Side-chain swaps in an antibody Fv modelled against a DNA ligase LigA-related protein

The starting design was an antibody Fv seated on a largely helical site of the DNA ligase LigA-related protein from Heyndrickxia sporothermodurans. All structures and changes in binding described here were computed, and none was measured. Residues are numbered sequentially along each chain, not by an antibody convention.

Target sequence: MKSPDEIKTLIKRRRRQLTVHSFGYYRLNDNIIDDHTFDKWSNELVQLQQEYPELAKQVELHEYFESFDGSTGFDLPTHLPWVADVWYKLKRYMKEEV

Starting design: VH: EVQLVQSGAEVKKPGASVKVSCKASGYTFAKYFLYWVRQAPGQGLEWIGEIETFDGYTNFNEKFKSRATLTVDTSTSTAYLELSSLRSEDTAVYYCARFGSYSYWGQGTLVTVSS VL: DIQMTQSPSSLSASVGDRVTITCKASQNINRSLAWFQQKPGKAPKGLIYSASKLQSGVPSRFSGSGSGTDFTLTISSLQPEDFATYYCQQDFSSTWTFGQGTKVEIK

The two are predicted to dock like this:
């Protein structure tokens, strides 16, 4: 059984990942990850938030994810300044890996 | 072509540790998770854990969390599973895998734990 | 953990038969279910992902259906190379689980 802190850490990670990759997809028409990975993250986050709603409320971006049902990332907060910064950092890292 | 090539078979005594490698090629290593699954002789598949290859974030089956370590070396596109405090019930074939809209599995690494 | 229960545990069939294997999840997993084939001494091979999407290179005689808790793998006309063990697997939660397997044997 995961601890409360581990659950909150995973919720935070998935919220941030979905937001960052939605930025690339919807604002730049550019995918770093495949759709299966995005779908896996989406489904996992929905399950965690349904199972641990009290912990989910304590994690950043909750106001943007409380109605998230996993169907789309279109309405996620891709406008937040850190999102673009993280996306370009990931894109650069992926390029150097090649 | 995507390939996952694992290290060779190991024979260990109870209480020892084993480290299995999985070298990936044919795709951008950091783009996909790597998963570890094992199969005891005559048994089904059992998930051990996963590693997000970009930054090394791991998620484990609770059964293995205290004894398993997953790491990656992005410079060589290689993932590692280390399992400590081995017991006879850890005798299994250990697989690395990359999942997506197409799945790829390593050839498997037999780890035998016997006194 | 989400329990995955396959039925039957084994079956015998002839070449050309229609084969159906079921997988039941202990809770709703939406469509987050995959099917794998494994032959003796070999690594598993992916067949179906997202309950019904055929993986590339997999023959069209394989199909998957279902959502929620009840899922089915169908082989419309069994071929000699299809004698193997089949596993379902959920990737809905952060903790993956597999069904116990269904062995398809030659009659």
């Amino acid at each position: 059984m995961k601890s409360p802190d581990e659950i909150k850490t995973l919720i935070k990670r998935r919220r941030r990942q979905l937001t960052v990759h939605s930025f690339g997809y919807y604002r730049l028409n550019d995918n770093i990850i495949d759709d299966h990975t995005f779908d896996k993250w989406s489904n996992e986050l929905v399950q965690l938030q349904q199972e641990y709603p009290e912990l989910a409320k304590q994690v950043e971006l909750h106001e943007y994810f409380e109605s998230f049902d996993g169907s789309t990332g279109f309405d996620l907060p891709t406008h937040l300044p850190w999102v673009a910064d993280v996306w370009y950092k990931l894109k650069r890292y992926m390029k150097e890996e090649v | 072509e995507v390939q996952l090539v694992q290290s060779g078979a190991e024979v260990k005594k109870p209480g020892a540790s084993v480290k299995v490698s999985c070298k990936a090629s044919g795709y951008t290593f950091a783009k996909y998770f790597l998963y570890w699954v094992r199969q005891a002789p005559g048994q089904g598949l059992e998930w051990i854990g996963e590693i997000e290859t970009f930054d090394g974030y791991t998620n484990f089956n609770e059964k293995f969390k205290s004894r398993a370590t997953l790491t990656v070396d992005t410079s060589t596109s290689t993932a590692y599973l280390e399992l400590s405090s081995l017991r006879s019930e850890d005798t299994a074939v250990y697989y690395c895998a990359r999942f997506g809209s197409y799945s790829y599995w390593g050839q498997g690494t037999l780890v035998t734990v016997s006194s | 953990d989400i329990q995955m229960t396959q039925s039957p545990s084994s079956l015998s069939a002839s070449v050309g038969d229609r084969v159906t294997i079921t997988c039941k999840a202990s809770q709703n997993i939406n469509r987050s279910l995959a099917w794998f084939q494994q032959k003796p001494g070999k690594a598993p091979k992916g067949l179906i992902y997202s309950a019904s999407k055929l993986q590339s290179g997999v023959p069209s005689r394989f199909s998957g259906s279902g959502s929620g808790t009840d899922f089915t793998l169908t082989i419309s006309s069994l071929q000699p190379e299809d004698f193997a063990t089949y596993y379902c697997q959920q990737d809905f939660s952060s903790t993956w689980t597999f069904g116990q397997g269904t062995k398809v044997e030659i009659k």

Heavy-chain CDR-H2 supplied acids to a basic surface: E50 paired with target K40, E52 with target R13 and R14, and D55 with target R13. In CDR-H1, heavy-chain A30 lay against target Y93 and M94, F33 against target W41, and Y35 against target K40. Light-chain CDR-L3 covered the target helix from K40 to Q47.

1. For the light-chain D91G and F92S mutant, binding to the target probably improved. In CDR-L3, D91 had only brushed target H36 and K40, and G91 grazed target E44 instead. S92 kept the phenylalanine's contact with target Q47 but lost N43. Hydrogen bonds appeared from the heavy-chain S101 backbone to target D34 and from light-chain Q27 to target E51, so the smaller residues may have let the Fv settle differently. This mutant became the running best.

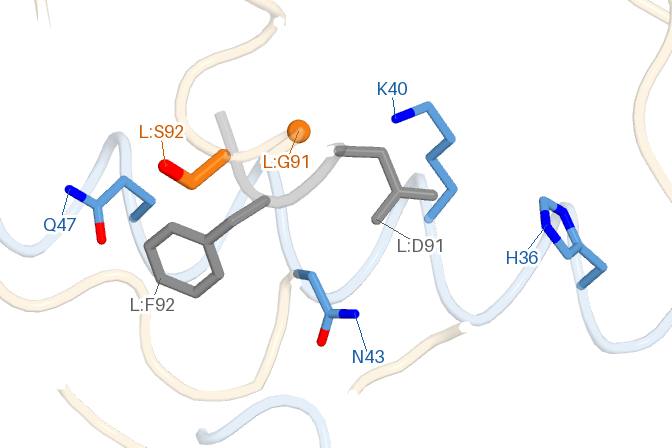
Light-chain F92S and D91G beside target H36, K40, N43 and Q47, with old side chains gray, new ones orange and target residues blue. The close-ups each come from a single predicted structure, whose polar contacts are dashed; some don't hold up in repeat predictions, and the text doesn't count them.

2. On computed assessment, heavy-chain Y35E with light-chain Y49N and S92D seemed to hurt binding severely. No reliable pose emerged. Heavy-chain Y35 had rested on target K40, light-chain framework Y49 on target H36, and light-chain S92 on target Q47. Removing two rings and adding two acids near a helix already bearing E44 could have cost both packing and charge balance. The running best stood.

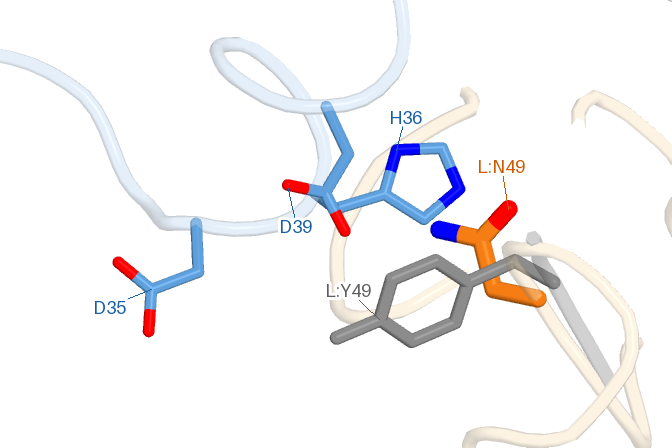
Light-chain Y49N, laid onto the earlier design's pose, with target D35, H36 and D39.

3. In the model, heavy-chain Y32K and F99S rendered the binder far less sticky toward the target. The mutant could not be placed with confidence and was dropped. Y32 in CDR-H1 had only skimmed target D34, and F99 in CDR-H3 target H36. Such light contacts did not explain the loss, although the rings may have supported the loops themselves.

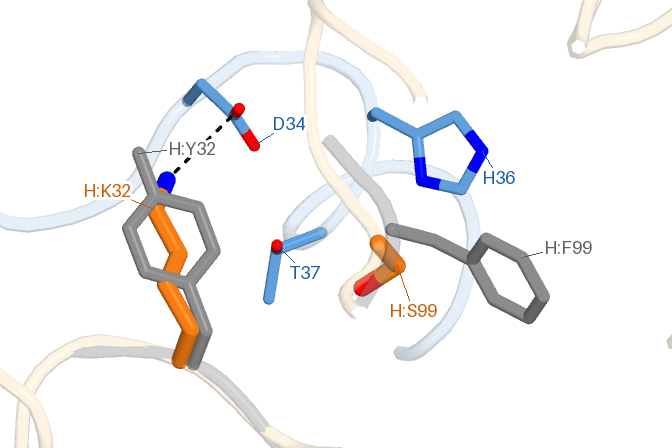
Heavy-chain F99S and Y32K near target D34, H36 and T37.

4. For the heavy-chain T28V, K31Y and Y32H mutant, the interface was predicted to bind worse. V28 packed more firmly on target M94, and H32, like the tyrosine, just reached target D34. Y31 added contact with target L90 but gave up the lysine's hydrogen bond to the backbone of target I32. The bond from light-chain Q27 to target E51 also disappeared. Extra nonpolar contact apparently did not repay these losses, and the swaps were discarded.

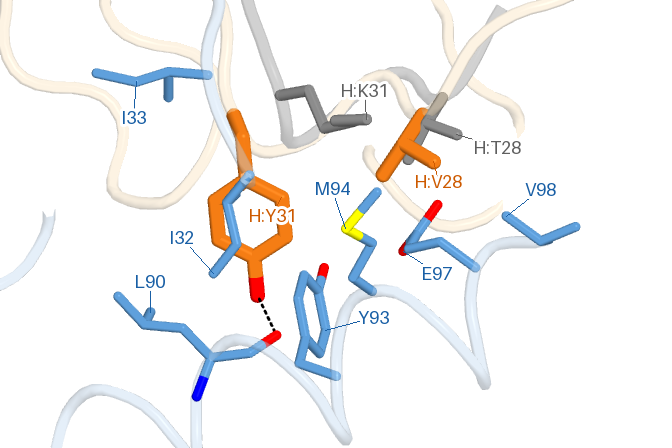
Heavy-chain K31Y and T28V with target I32, L90, Y93, M94 and E97.

5. For the mutant combining heavy-chain A30T with light-chain S32Y and S92F, binding probably deteriorated sharply. Its placement was uncertain, and it was not kept. Heavy-chain A30 had touched target Y93, while the light-chain serines had fitted against target N43 and Q47. Phenylalanine had occupied position 92 in the starting design, so suspicion fell more on a bulky ring in CDR-L1 or a polar threonine in CDR-H1.

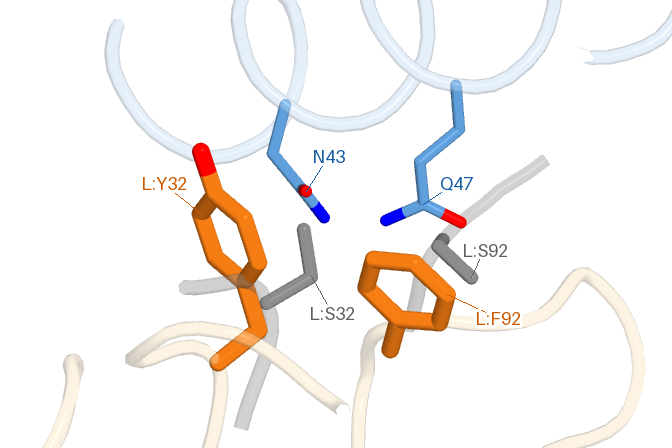
Light-chain S92F and S32Y beside target N43 and Q47.

6. As computed, heavy-chain K31R, D55Y and Y57W seemed to weaken binding greatly. No dependable pose was found. K31 had bonded to the target I32 backbone, D55 had formed a salt bridge with target R13, and Y57 had lain across target L10 and R13. Exchanging the acid for a ring removed a charge partner for that arginine, and tryptophan may have added crowding. The running best was unchanged.

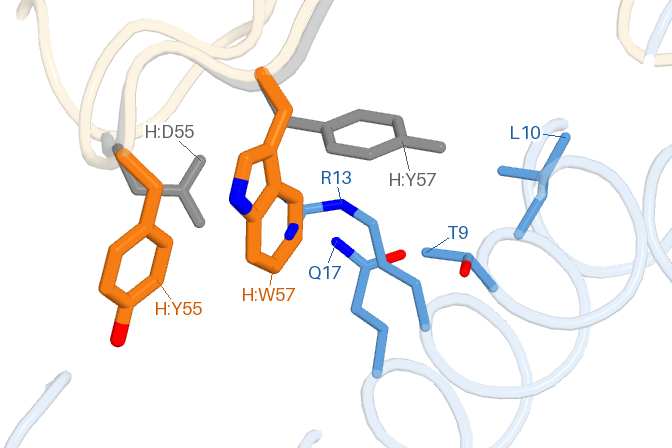
Heavy-chain Y57W and D55Y, laid onto the earlier design's pose, with target L10, R13 and Q17.

7. In the model, heavy-chain A30L and F33I with light-chain S92F made the binder stickier toward the target. L30 reached target M94 as well as Y93, a nonpolar patch suited to leucine. Heavy-chain position 33 moved from target W41 to K40, perhaps making room for heavy-chain E52, which now packed against and hydrogen-bonded to W41. Light-chain F92 regained target N43. Heavy-chain E50 no longer lay near the like charge of target E44, although the hydrogen bonds to target I32 and D34 were lost. All three swaps entered the running best.

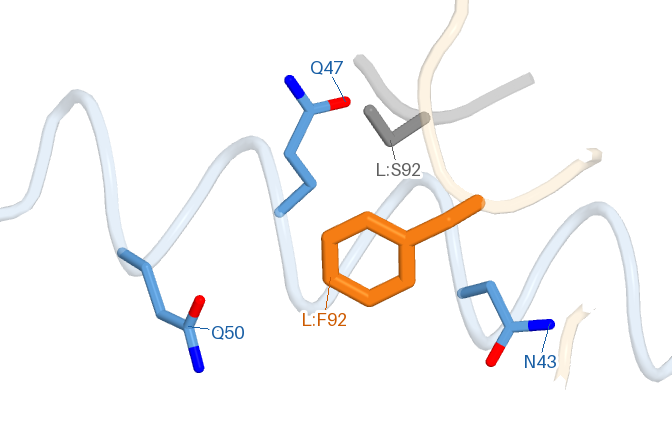
Light-chain S92F with target N43, Q47 and Q50.

8. For the heavy-chain Y32R, Y35W and F54V mutant, the interface was expected to bind far worse. It yielded no trustworthy pose and was set aside. Y32 had grazed target D34, Y35 had packed on target K40, and F54 on target M94. Tryptophan may have fitted poorly beside the lysine, and an arginine offered to D34 did not rescue the combination.

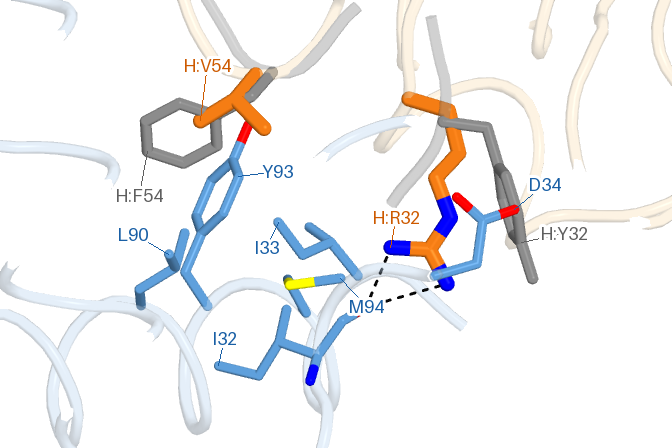
Heavy-chain F54V and Y32R with target I32, D34, Y93 and M94.

9. For the mutant carrying heavy-chain Y35F and F99R with light-chain K53M, binding probably fell steeply. F35 lost the tyrosine's contact with target K40, suggesting a role for the hydroxyl. R99 kept target H36 but also met K40, bringing two positive charges together. Light-chain position 53 in CDR-L2 made no lasting contact before or after. Heavy-chain K31 gained a backbone bond to target D34, while heavy-chain N59 lost its bond to target K2. The running best was retained.

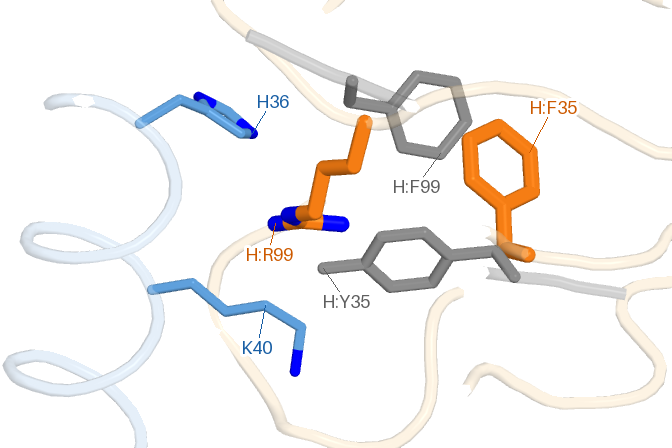
Heavy-chain F99R and Y35F beside target H36 and K40.

10. By prediction, heavy-chain K31R and I33H with light-chain S32F seemed to hurt binding. R31 bonded to the target I32 backbone, which the lysine had only brushed. Light-chain F32 traded the serine's hydrogen bond to target N43 for packing on D39 and N43. Heavy-chain H33 shifted from target K40 to W41, and heavy-chain E52 lost its hold on that tryptophan, possibly displaced by the ring. None of the swaps was kept.

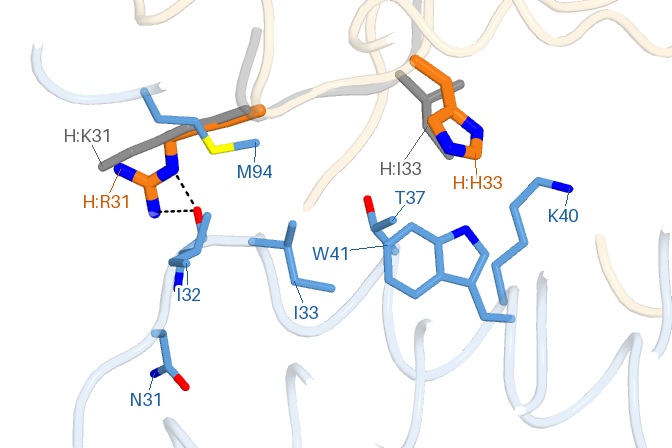
Heavy-chain K31R and I33H with target I32, K40, W41 and M94.

11. In the model, light-chain G91D, S93T and W96T left the binder stickier toward the target. The restored D91 hydrogen-bonded to target H36, where glycine had made no stable contact. T93 left target Q47 to pack on N43 and E44, and its backbone bonded to target K40. T96 gave up the tryptophan's contact with K40, which may have freed the loop to reseat. Heavy-chain K31 gained a backbone bond to target D34, while packing from heavy-chain Y35 and hydrogen bonds to target Q17 and K2 were lost. This mutant became the running best.

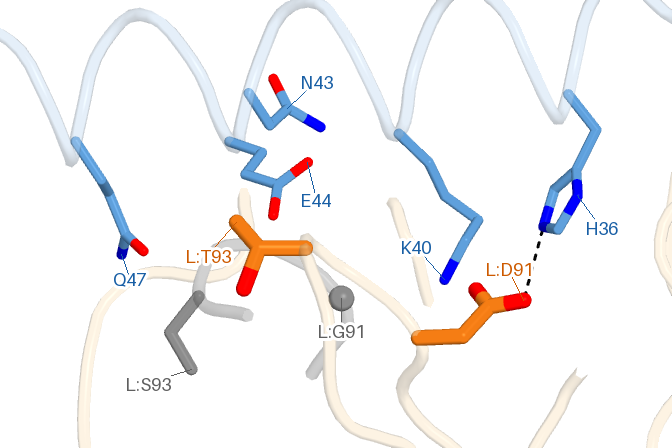
Light-chain S93T and G91D with target H36, K40, N43, E44 and Q47.

12. For the heavy-chain L34M, F54I and Y102E mutant, the interface was predicted to bind better. Positions 34 in CDR-H1 and 102 in CDR-H3 had no persistent target contact in either form. F54 had packed on target W41, whereas I54 only skimmed target I32, I33, Y93 and M94. The contacts did not account for the gain. All three swaps were carried forward.

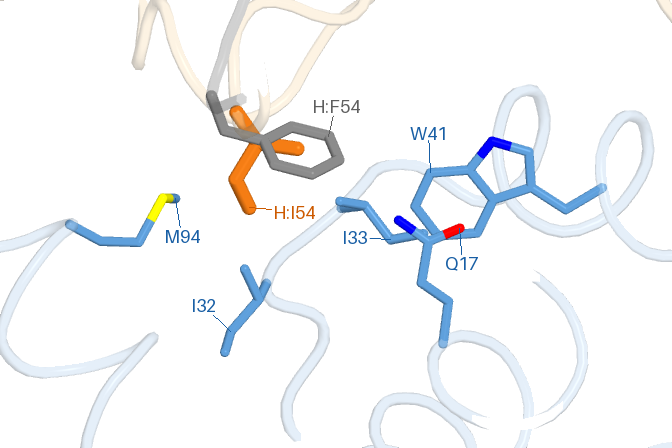
Heavy-chain F54I among target I32, I33, W41 and M94.

13. For the mutant joining heavy-chain L30T and M34I with light-chain T93L, binding probably deteriorated greatly. T30 kept target M94 but lost Y93 and E97, and heavy-chain framework T74 and S75 lost their hydrogen bonds to E97. Heavy-chain position 34 stayed clear of the target, and light-chain L93 kept the threonine's contacts and added target Q47. New salt bridges to target R13 and K40 apparently could not offset the loosened edge. The running best stood.

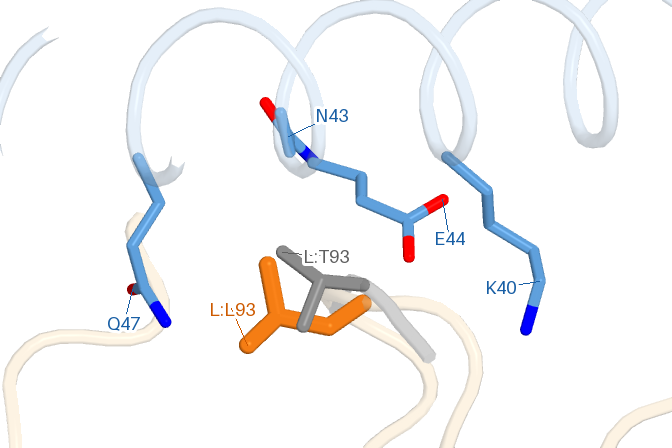
Light-chain T93L beside target K40, N43, E44 and Q47.

14. As modelled, heavy-chain L30T and I33F seemed to hurt binding badly. F33 kept the isoleucine's contacts with target T37 and K40 and added W41. T30 replaced the leucine's packing on target Y93, M94 and E97 with a backbone bond to E97. Heavy-chain T74 gained a bond to target Y93, and S75 lost its bond to E97. The recurring loss with L30T pointed to the missing leucine, although it was never swapped alone. The mutant was rejected.

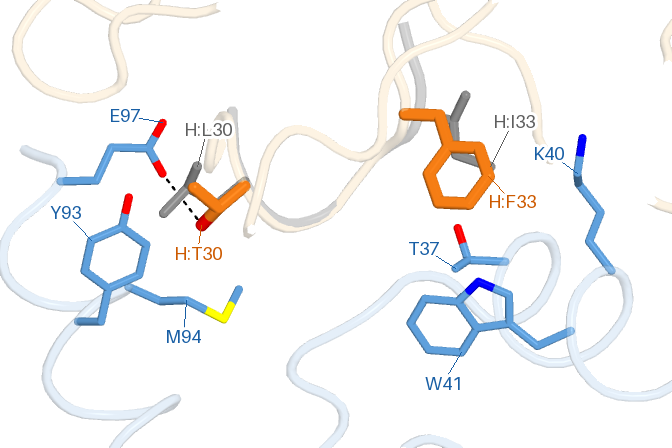
Heavy-chain L30T and I33F with target K40, W41, Y93, M94 and E97.

15. In the model, heavy-chain T58A and E102Y with light-chain N30K rendered the binder about as sticky toward the target as before. Neither heavy-chain position held a steady contact, old or new. In CDR-L1, K30 hydrogen-bonded to target N43, which the asparagine had only grazed, and light-chain D91 formed a salt bridge with target K40. These additions brought no evident benefit, perhaps because they competed with water. The running best was unchanged.

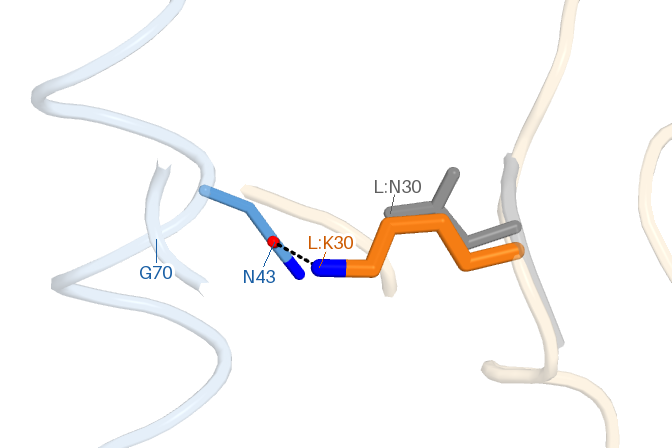
Light-chain N30K with target N43 and G70.

The best design overall was mutant 12, which had a confidently modelled interface and was predicted to bind far better than the start. It carried heavy-chain A30L, F33I, L34M, F54I and Y102E and light-chain S93T and W96T, with light-chain D91 and F92 restored.

Final design: VH: EVQLVQSGAEVKKPGASVKVSCKASGYTFLKYIMYWVRQAPGQGLEWIGEIETIDGYTNFNEKFKSRATLTVDTSTSTAYLELSSLRSEDTAVYYCARFGSESYWGQGTLVTVSS VL: DIQMTQSPSSLSASVGDRVTITCKASQNINRSLAWFQQKPGKAPKGLIYSASKLQSGVPSRFSGSGSGTDFTLTISSLQPEDFATYYCQQDFTSTTTFGQGTKVEIK

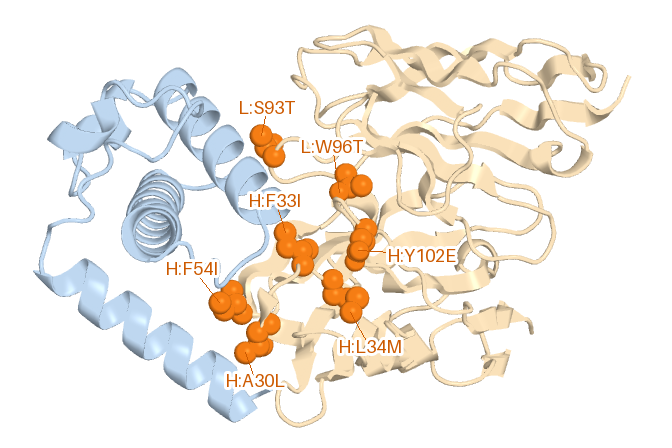
The final complex, with the target pale blue, the binder pale orange and side chains differing from the start shown as orange spheres.

Because swaps were always grouped, preferences at single positions remained inferences. The predictions favored acids at heavy-chain 50, 52 and 55, facing target K40, R14 and R13, with heavy-chain Y35 hydrogen-bonded to K40 and Y57 lying over target L10 and R13. They favored leucine at heavy-chain 30 against target Y93 and M94, and isoleucine at heavy-chain 33, leaving target W41 accessible to E52. Heavy-chain K31 and Y32 held target D34, and framework T74 and S75 held target E97. On the light chain, the favored set was an acid at 91 for target H36, phenylalanine at 92 for target N43, and threonine at 93 and 96, with the backbones of 92 and 93 bonding to the target helix.

The predictions disfavored combinations that put threonine at heavy-chain 30, returned a ring to heavy-chain 33, placed an aromatic at light-chain 32, or replaced heavy-chain K31, Y32, Y35, D55 or F99. Added contacts or salt bridges did not by themselves signal stronger predicted binding.